# Reshaping a Helical Minibinder for the Acetyltransferase NatE

The target is NatE, an animal enzyme that acetylates the N-termini of proteins. Its sequence, possibly one domain of the whole, is: MTRGQTELGDITQHNLKQLKRLNQVVFPVTYNDKFYKDVLEVGELAKLAYFNDIVVGAVCCRVDVSDGQRRLYIMTLGALAPYRRLGIGTIMLNHVLKICNTDGNYDNVFLHVQVNNDVAIKFYEKFGFEIVEEKKNYYKRIEPADAYVLQKSFRDSGKRSKQEMTEEEMEGEASPSN

The binder is a minibinder of 69 residues, and the starting design is: QLFPFYELIPDYPEEEVREALREAVEIYEENGNDFDDELYQLIKEKFKDDPTLAYIALIYLLIKDQLNQ

Backbone model:
Amino acid sequence: MTRGQTELGDITQHNLKQLKRLNQVVFPVTYNDKFYKDVLEVGELAKLAYFNDIVVGAVCCRVDVSDGQRRLYIMTLGALAPYRRLGIGTIMLNHVLKICNTDGNYDNVFLHVQVNNDVAIKFYEKFGFEIVEEKKNYYKRIEPADAYVLQKSFRDSGKRSKQEMTEEEMEGEASPSN
Amino acid sequence: QLFPFYELIPDYPEEEVREALREAVEIYEENGNDFDDELYQLIKEKFKDDPTLAYIALIYLLIKDQLNQ
Repeated sequence: MTRGQTELGDITQHNLKQLKRLNQVVFPVTYNDKFYKDVLEVGELAKLAYFNDIVVGAVCCRVDVSDGQRRLYIMTLGALAPYRRLGIGTIMLNHVLKICNTDGNYDNVFLHVQVNNDVAIKFYEKFGFEIVEEKKNYYKRIEPADAYVLQKSFRDSGKRSKQEMTEEEMEGEASPSN
Repeated sequence: QLFPFYELIPDYPEEEVREALREAVEIYEENGNDFDDELYQLIKEKFKDDPTLAYIALIYLLIKDQLNQ
């Protein structure tokens, strides 16, 4: 007997408010209106996670094309603390990795995490992500301000381009899932 | 059925959580049973001296708001 079900659903104009409220609670940083407008345009790169019809998590990504690389940036991935042990983060990350695998044209997928976020770091390392860089003073309003860049490569790109969220878009980090 | 809310909050006194949630529900109801930007700020202000309680209350209210649709 299955006690509950986790499903990924599309983000639409109708449920965008639910994404915003989830992000306000889950993440220590605030995302602006441009972030939420952009999320409506990325199709399968942004999803809500439902547990028994309750929004309990979300993943939002964008495409980063610069300096001869095509990368997928995980802007946010997180779940409400009471639900983290249900594998919701794994479901969301597997969705992202499946997109990368099916597409075949991404050089890598990457994200930022606070340097003290051992839970998130260990989570992503299990999926083949590696710390490839440390960014000093990346976060403007939280401590520690330093971030690691975690990256999973699908091929050798020859360049390490970086596209970070602007202060207008948000000081973002991927939240721990798990 | 939701997860046992208290079991997922590490080592916080259960009595303080119960009181905080009761107070948070009162604020939510006075705000019109809606989780909006005003509610968010009211809860953050109410529990400004204990950010962990603010976080606990916000999670609870976010779930409650979805159930009250």

Every structure and every effect on binding described here is computed by a structure prediction model, not measured. Whether any of these designs binds in reality is unknown.

In the starting design, helix 1 of the binder lays Phe3, Phe5 and Leu8 against the target's loop around Pro82 and Tyr83. Asp34 and Phe35, in a loop, and Asp37 and Tyr40, in helix 3, face the target helix that runs from Lys17 to Val25. There Asp37 forms salt bridges with Lys20 and Arg21. Helix 4 supplies a mostly greasy strip, from Tyr55 to Leu67, that reaches the target helix, the loop at Leu80 and the strand residues Ile54 and Val55. Each round below is compared with the working design, the best found up to that point.

1. The first round makes two substitutions on the binder, L2S in helix 1 and E26K in helix 2: predicted binding is about flat against the working design, which stays as it was. Neither Leu2 nor Glu26 has a steady contact with the target, and neither do Ser2 and Lys26. Leu62 does lose its packing against the target's Leu22. The small effect is probably explained by both sites lying off the interface, where a change of polarity or charge costs little.

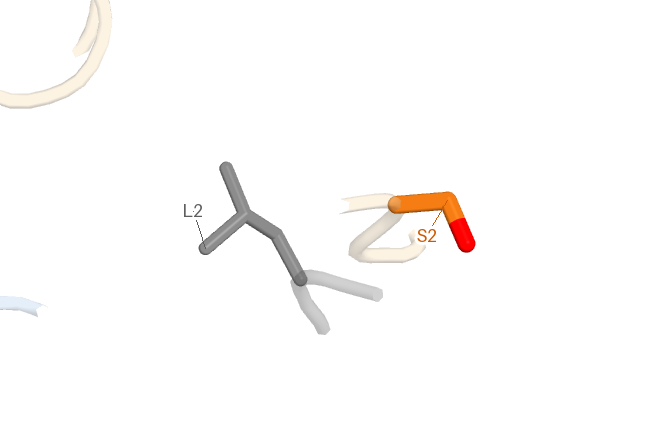
The L2S site, with the old side chain in gray and the new one in orange; no target residue, which would be blue, is close enough to be drawn. The close-ups each come from a single predicted structure, whose polar contacts are dashed; the description keeps to bonds found in a majority of the models.

2. The second round combines D37E in helix 3 with L58A in helix 4. The complex formed by the target and this variant is likely much looser than with the working design, which is kept. Asp37 bridges Lys20 and Arg21 and hydrogen-bonds to Gln24; Glu37 keeps only the hydrogen bond. Leu58 packs against Val25, which Ala58 hardly reaches. The pose shifts, and Asp34 and Asp65 gain salt bridges with Arg21. A likely reason is that the smaller alanine leaves Val25 poorly covered, though the lost salt bridges could matter as much.

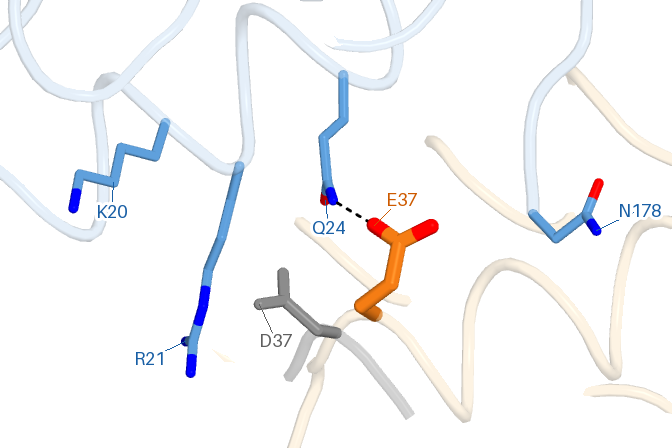
D37E beside the target's Lys20, Arg21 and Gln24, with Asn178 also drawn.

3. This round joins L2Y in helix 1, D37S in helix 3 and Y55F in helix 4. For this variant, the predicted strength of binding shrinks greatly, and the working design is unchanged. Position 2 has no steady contact before or after. Asp37 loses its salt bridges and its hydrogen bond, since Ser37 makes no steady contact at all. Tyr55 packs against Val25, while Phe55 only grazes it. Serine has no charge to offer Lys20 and Arg21, which plausibly accounts for part of the loss.

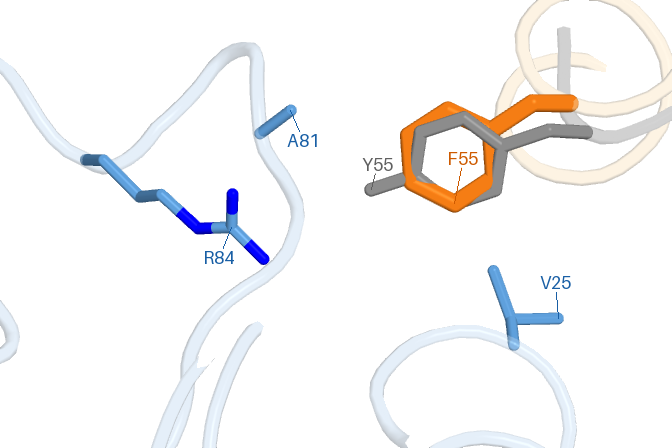
Y55F near the target's Val25, Ala81 and Arg84.

4. Here F3Y in helix 1 is paired with L62R in helix 4. Together they likely disfavor complex formation strongly, so neither is carried forward. In the working design Phe3 packs against Pro82 and Tyr83, and Leu62 nestles among Arg21, Leu22, Val25 and Leu80. The variant's placement is too uncertain for its new contacts to be read. One plausible inference is that Arg62 brings positive charge to a largely greasy pocket that already holds Arg21, but the two substitutions are not separated.

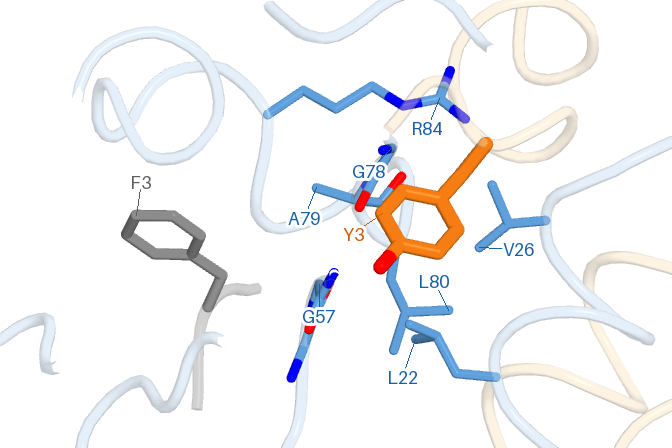
F3Y, with the variant laid onto the earlier pose, near target residues including Leu22, Gly78, Leu80 and Arg84.

5. The next variant carries F35Y in the loop before helix 3, with L58F and L67Y in helix 4: predicted binding is far down against the working design, which stands. Phe35 packs against Arg21 and hydrogen-bonds to it through its backbone; Tyr35 hardly meets it. Position 58 trades Val25 for Arg21, and position 67 leaves Ile54 for a faint touch on Asp53. The binder settles in a different pose, perhaps because the larger side chains in helix 4 do not fit the original one.

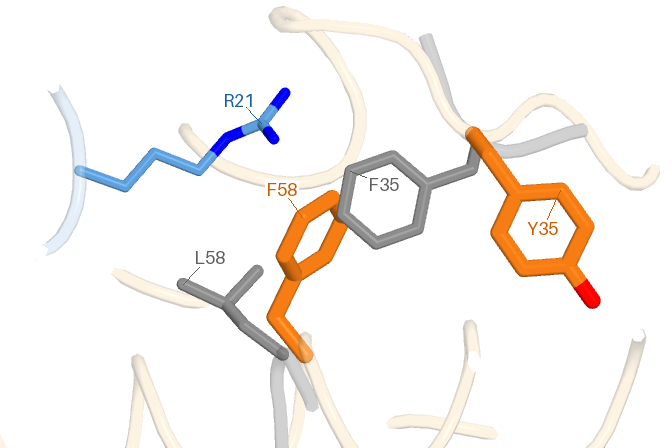
F35Y and L58F beside the target's Arg21.

6. This round pairs L8H in helix 1 with Y55E in helix 4. The complex formed by the target and this variant is likely tighter than with the working design, and both substitutions are carried forward. Leu8 packs against Pro82, yet His8 has no steady contact. Tyr55 packs against Val25, yet Glu55 merely brushes Ala81. Leu62 also loses Leu22 and Val25, while Ile63 gains Ile54. These contacts do not explain the improvement, since more is lost than gained.

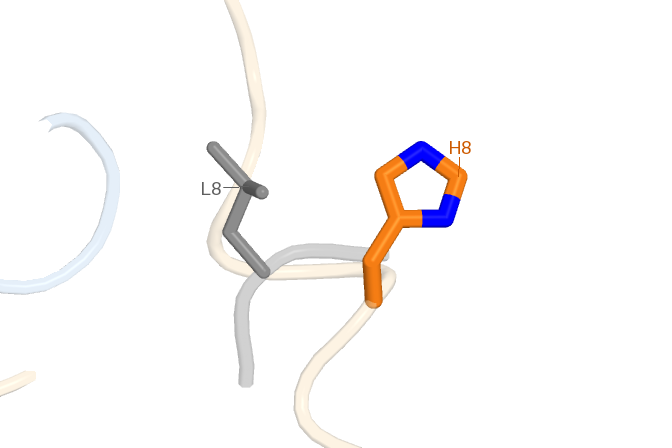
The L8H site, where no target residue is close enough to be drawn.

7. Three substitutions come together here: F5I in helix 1, F35D in the loop and I63Y in helix 4. For this variant, the predicted strength of binding shrinks greatly, and the working design remains. Beforehand, Phe5 packs against Pro82, Phe35 holds Arg21 by packing and a backbone hydrogen bond, and Ile63 covers Ile54 and Tyr83. Afterward the pose is too uncertain to assign contacts. Asp35 would offer Arg21 a charge but not the aromatic ring it replaces, which may be part of the problem.

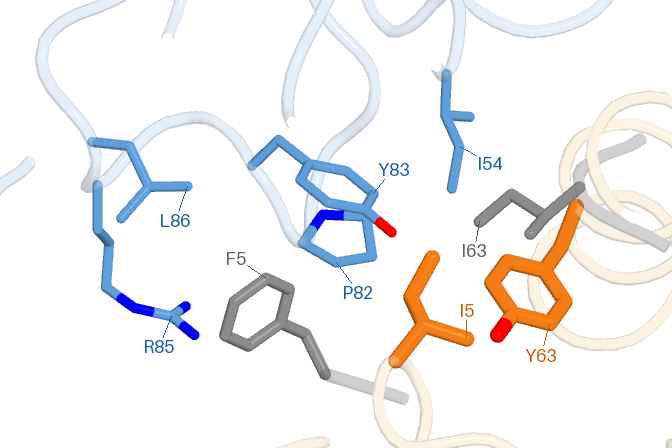
F5I and I63Y, with the variant laid onto the earlier pose, near the target's Ile54, Pro82, Tyr83, Arg85 and Leu86.

8. This variant combines H8Y and P10K in helix 1 with Y40F in helix 3. The three likely favor complex formation, and all are carried forward. His8 and Pro10 start without steady contacts; Tyr8 now packs against Ala81 and Pro82, while Lys10 still touches nothing steadily. Phe40 keeps its packing on Gln24 but gives up the side-chain hydrogen bond to that residue's backbone. Nearby, Gln1 gains Ile54 and a backbone hydrogen bond to Tyr83, and Pro4 gains Phe51. Tyrosine's broad aromatic ring plausibly suits Pro82, though the round does not isolate it.

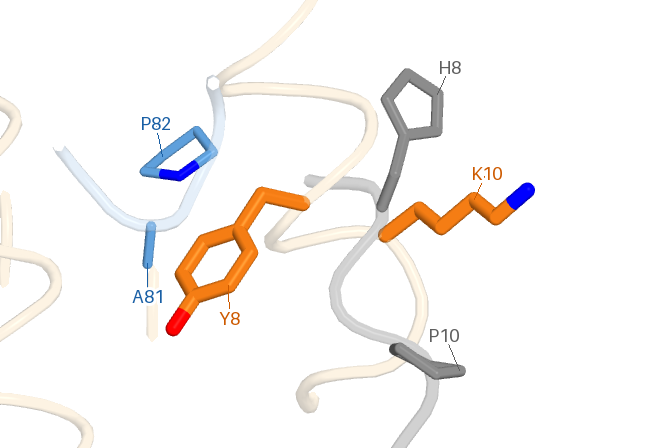
H8Y and P10K near the target's Ala81 and Pro82.

9. Now Y8I in helix 1 is tried with F35Y in the loop: predicted binding is far down against the working design, which is retained. The direct contacts hardly change. Ile8 still packs against Ala81 and Pro82, and Tyr35 keeps both its packing and its backbone hydrogen bond with Arg21. Ile59 even gains Val25. What disappears is Gln1's hold on Ile54 and Tyr83 and Pro4's packing on Phe51, so the loss may stem from a weaker grip by the start of helix 1.

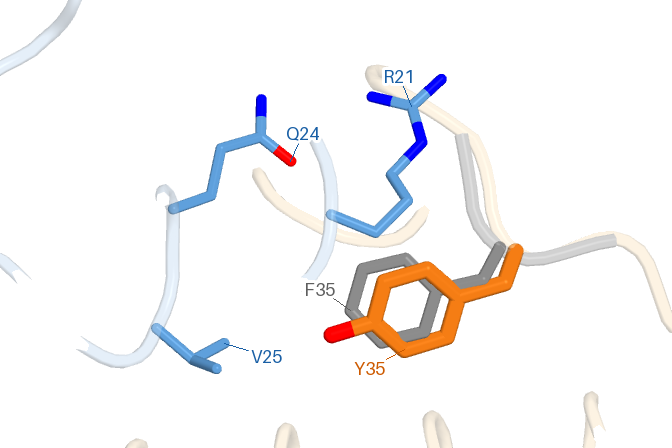
F35Y beside the target's Arg21, Gln24 and Val25.

10. This round brings L2I in helix 1 together with L58K and L67F in helix 4. The complex formed by the target and this variant is likely much looser than with the working design, so none is kept. Leu2's faint touch on Tyr83 vanishes with Ile2. Leu58 packs against Val25, but Lys58 scarcely meets it. Phe67 still packs against Ile54, as Leu67 does. A charged lysine is a poor partner for greasy Val25, which makes L58K a reasonable suspect, though not a proven one.

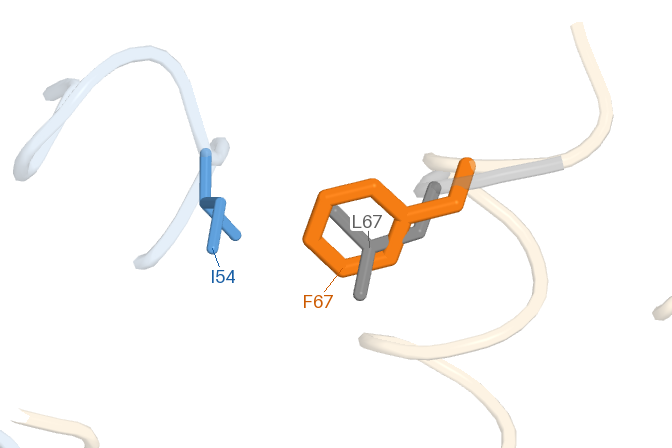
L67F against the target's Ile54.

11. The substitutions here are P4F and F5G in helix 1 and I59V in helix 4. For this variant, the predicted strength of binding shrinks plainly, and the working design holds. Pro4 packs against Phe51, Tyr83 and Leu86; Phe4 only grazes Arg84. Position 5 moves from a light touch on Pro82 to one on Arg84. Val59 keeps Leu80 and Pro82 and adds Val25. The pose shifts and Gln1 loses both its contacts, perhaps because the bulkier Phe4 cannot sit where proline did.

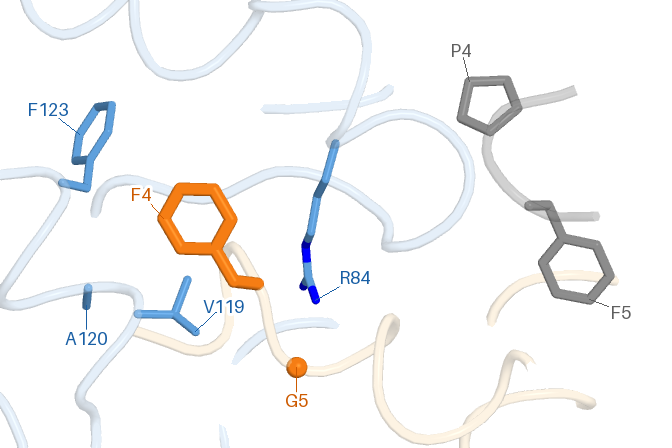
P4F and F5G near the target's Arg84, Val119, Ala120 and Phe123.

12. L39V in helix 3 is joined by A54Q in helix 4. The pair likely leaves complex formation about unaffected, and the working design is not replaced. Leu39 and Ala54 have no steady contact with the target, and Val39 and Gln54 have none either. As both sites lie off the interface, these modest changes in size and polarity probably have little to disturb.

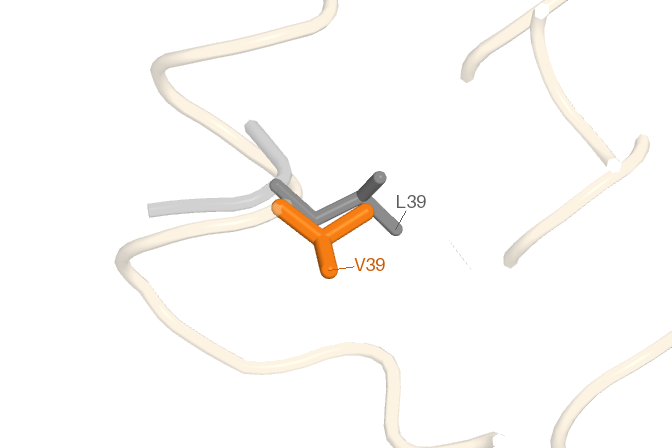
The L39V site, where no target residue is close enough to be drawn.

13. Two helix 4 positions change to the same residue, I59Y and I63Y: predicted binding is far down against the working design, which stays in place. Ile59 packs against Leu80 and Pro82, and Ile63 against Ile54 and Tyr83. With both tyrosines present, the placement is too uncertain for contacts to be trusted. The likeliest reading is one of size, as two bulky rings replace two compact side chains in a closely packed strip.

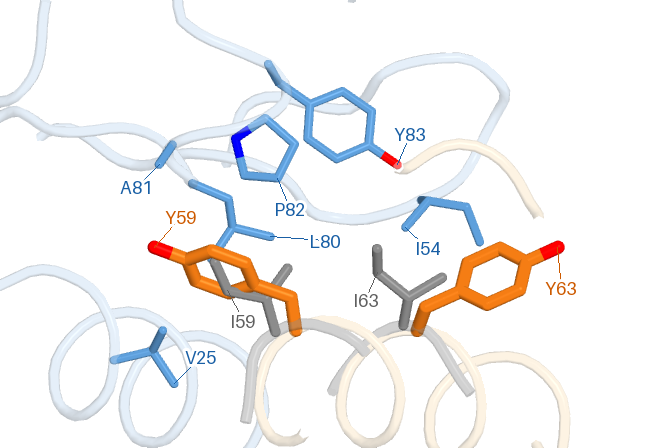
I59Y and I63Y among the target's Val25, Ile54, Leu80, Ala81, Pro82 and Tyr83.

14. This round combines P4L in helix 1, D37R in helix 3 and I63Y in helix 4. The complex formed by the target and this variant is likely much looser than with the working design, which is kept. Leu4 retains Phe51 and Tyr83 but loses Leu86. Arg37 gives up both salt bridges and just skims Gln24. Tyr63 keeps Ile54 but not Tyr83. Asp34 switches its salt bridge from Lys17 to Arg21, Asp65 gains one there too, and Leu58 loses Val25. Arg37 sets positive charge facing Lys20 and Arg21, a probable source of repulsion.

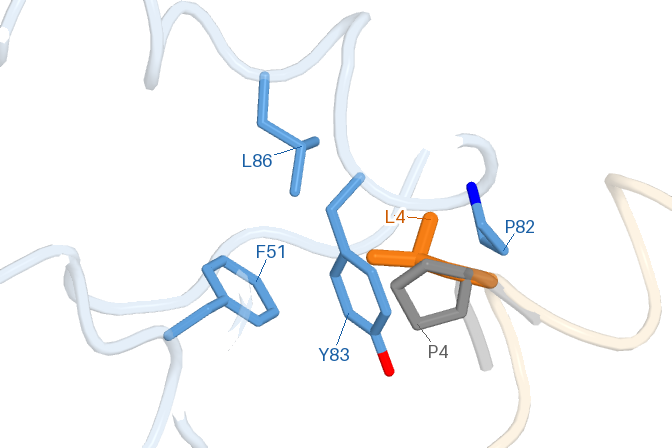
P4L beside the target's Phe51, Pro82, Tyr83 and Leu86.

15. Here Y8N in helix 1 accompanies Y28F in helix 2 and L42K in helix 3. For this variant, the predicted strength of binding shrinks plainly, and nothing is carried forward. Tyr8 packs against Ala81 and Pro82, whereas Asn8 has no steady contact. Positions 28 and 42 have none before or after. Gln1 and Pro4 also lose their contacts with Ile54, Tyr83 and Phe51. Asparagine is small and polar, with no ring to cover Pro82, which probably contributes.

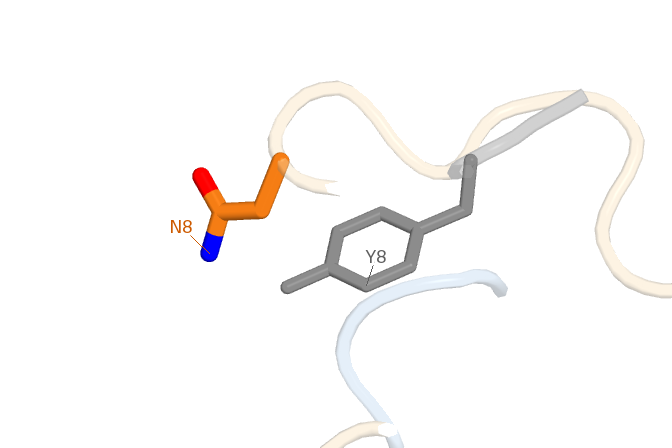
The Y8N site, where no target residue is close enough to be drawn.

16. A54Q and E55N alter neighboring positions in helix 4. Together they likely leave complex formation about unaffected, and the working design stands. Position 54 has no steady contact with either residue. Glu55 lightly touches Ala81, and Asn55 lightly touches Val25. With so little contact at stake, removing the charge at position 55 probably matters little.

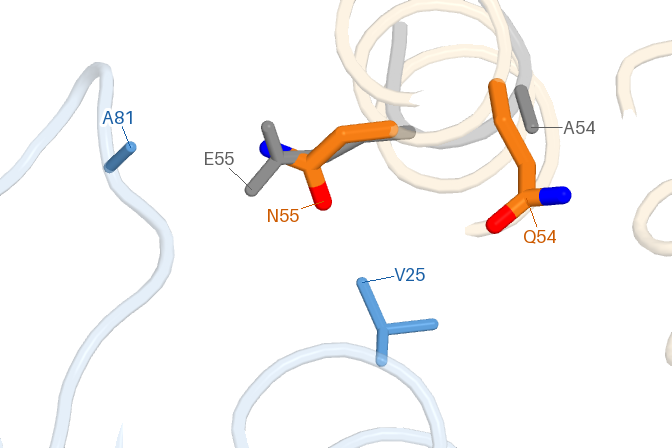
A54Q and E55N near the target's Val25 and Ala81.

The best design is therefore the one reached in round 8, carrying L8Y, P10K, Y40F and Y55E relative to the start. It is predicted to bind far better than the starting design, and its sequence is: QLFPFYEYIKDYPEEEVREALREAVEIYEENGNDFDDELFQLIKEKFKDDPTLAEIALIYLLIKDQLNQ

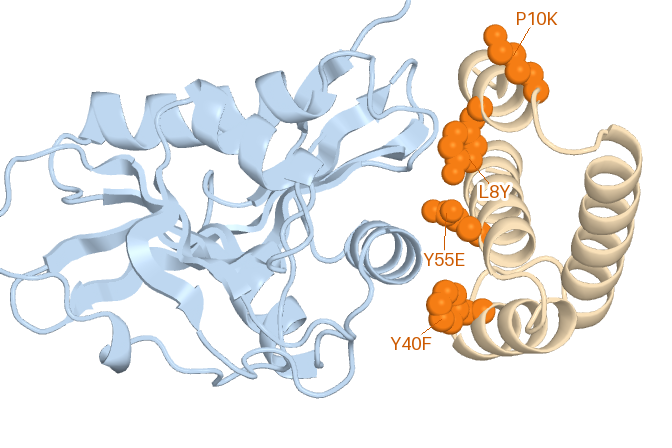
The whole final complex, with the target in pale blue, the binder in pale orange and the side chains that differ from the start as orange spheres.

What does this target want from a binder? The predictions favor an acidic residue facing Lys20 and Arg21. Aspartate at position 37 fills that role, and glutamate, serine and arginine there all appear in much weaker variants. Phe35 is best left alone, since variants with tyrosine or aspartate there fare far worse, even when tyrosine keeps the same contacts.

Along helix 4, the predictions favor compact, greasy side chains: Leu58 for Val25, Ile59 for Leu80 and Pro82, Leu62 between them, and Ile63 for Ile54 and Tyr83. Alanine, phenylalanine and lysine at 58, arginine at 62 and tyrosine at 63 are all best avoided. At 59, valine comes with a plain loss and tyrosine with a large one. Leu67 also seems worth keeping, although phenylalanine preserves its contact.

On helix 1, tyrosine at position 8 is the favored partner for Ala81 and Pro82, and Pro4 is favored beside Phe51, Tyr83 and Leu86. Positions 26, 39 and 54, away from the interface, tolerate the changes tried, as does lightly touching position 55. Because every round changes at least two residues, these lessons describe patterns across combinations, not the proven effect of any single substitution.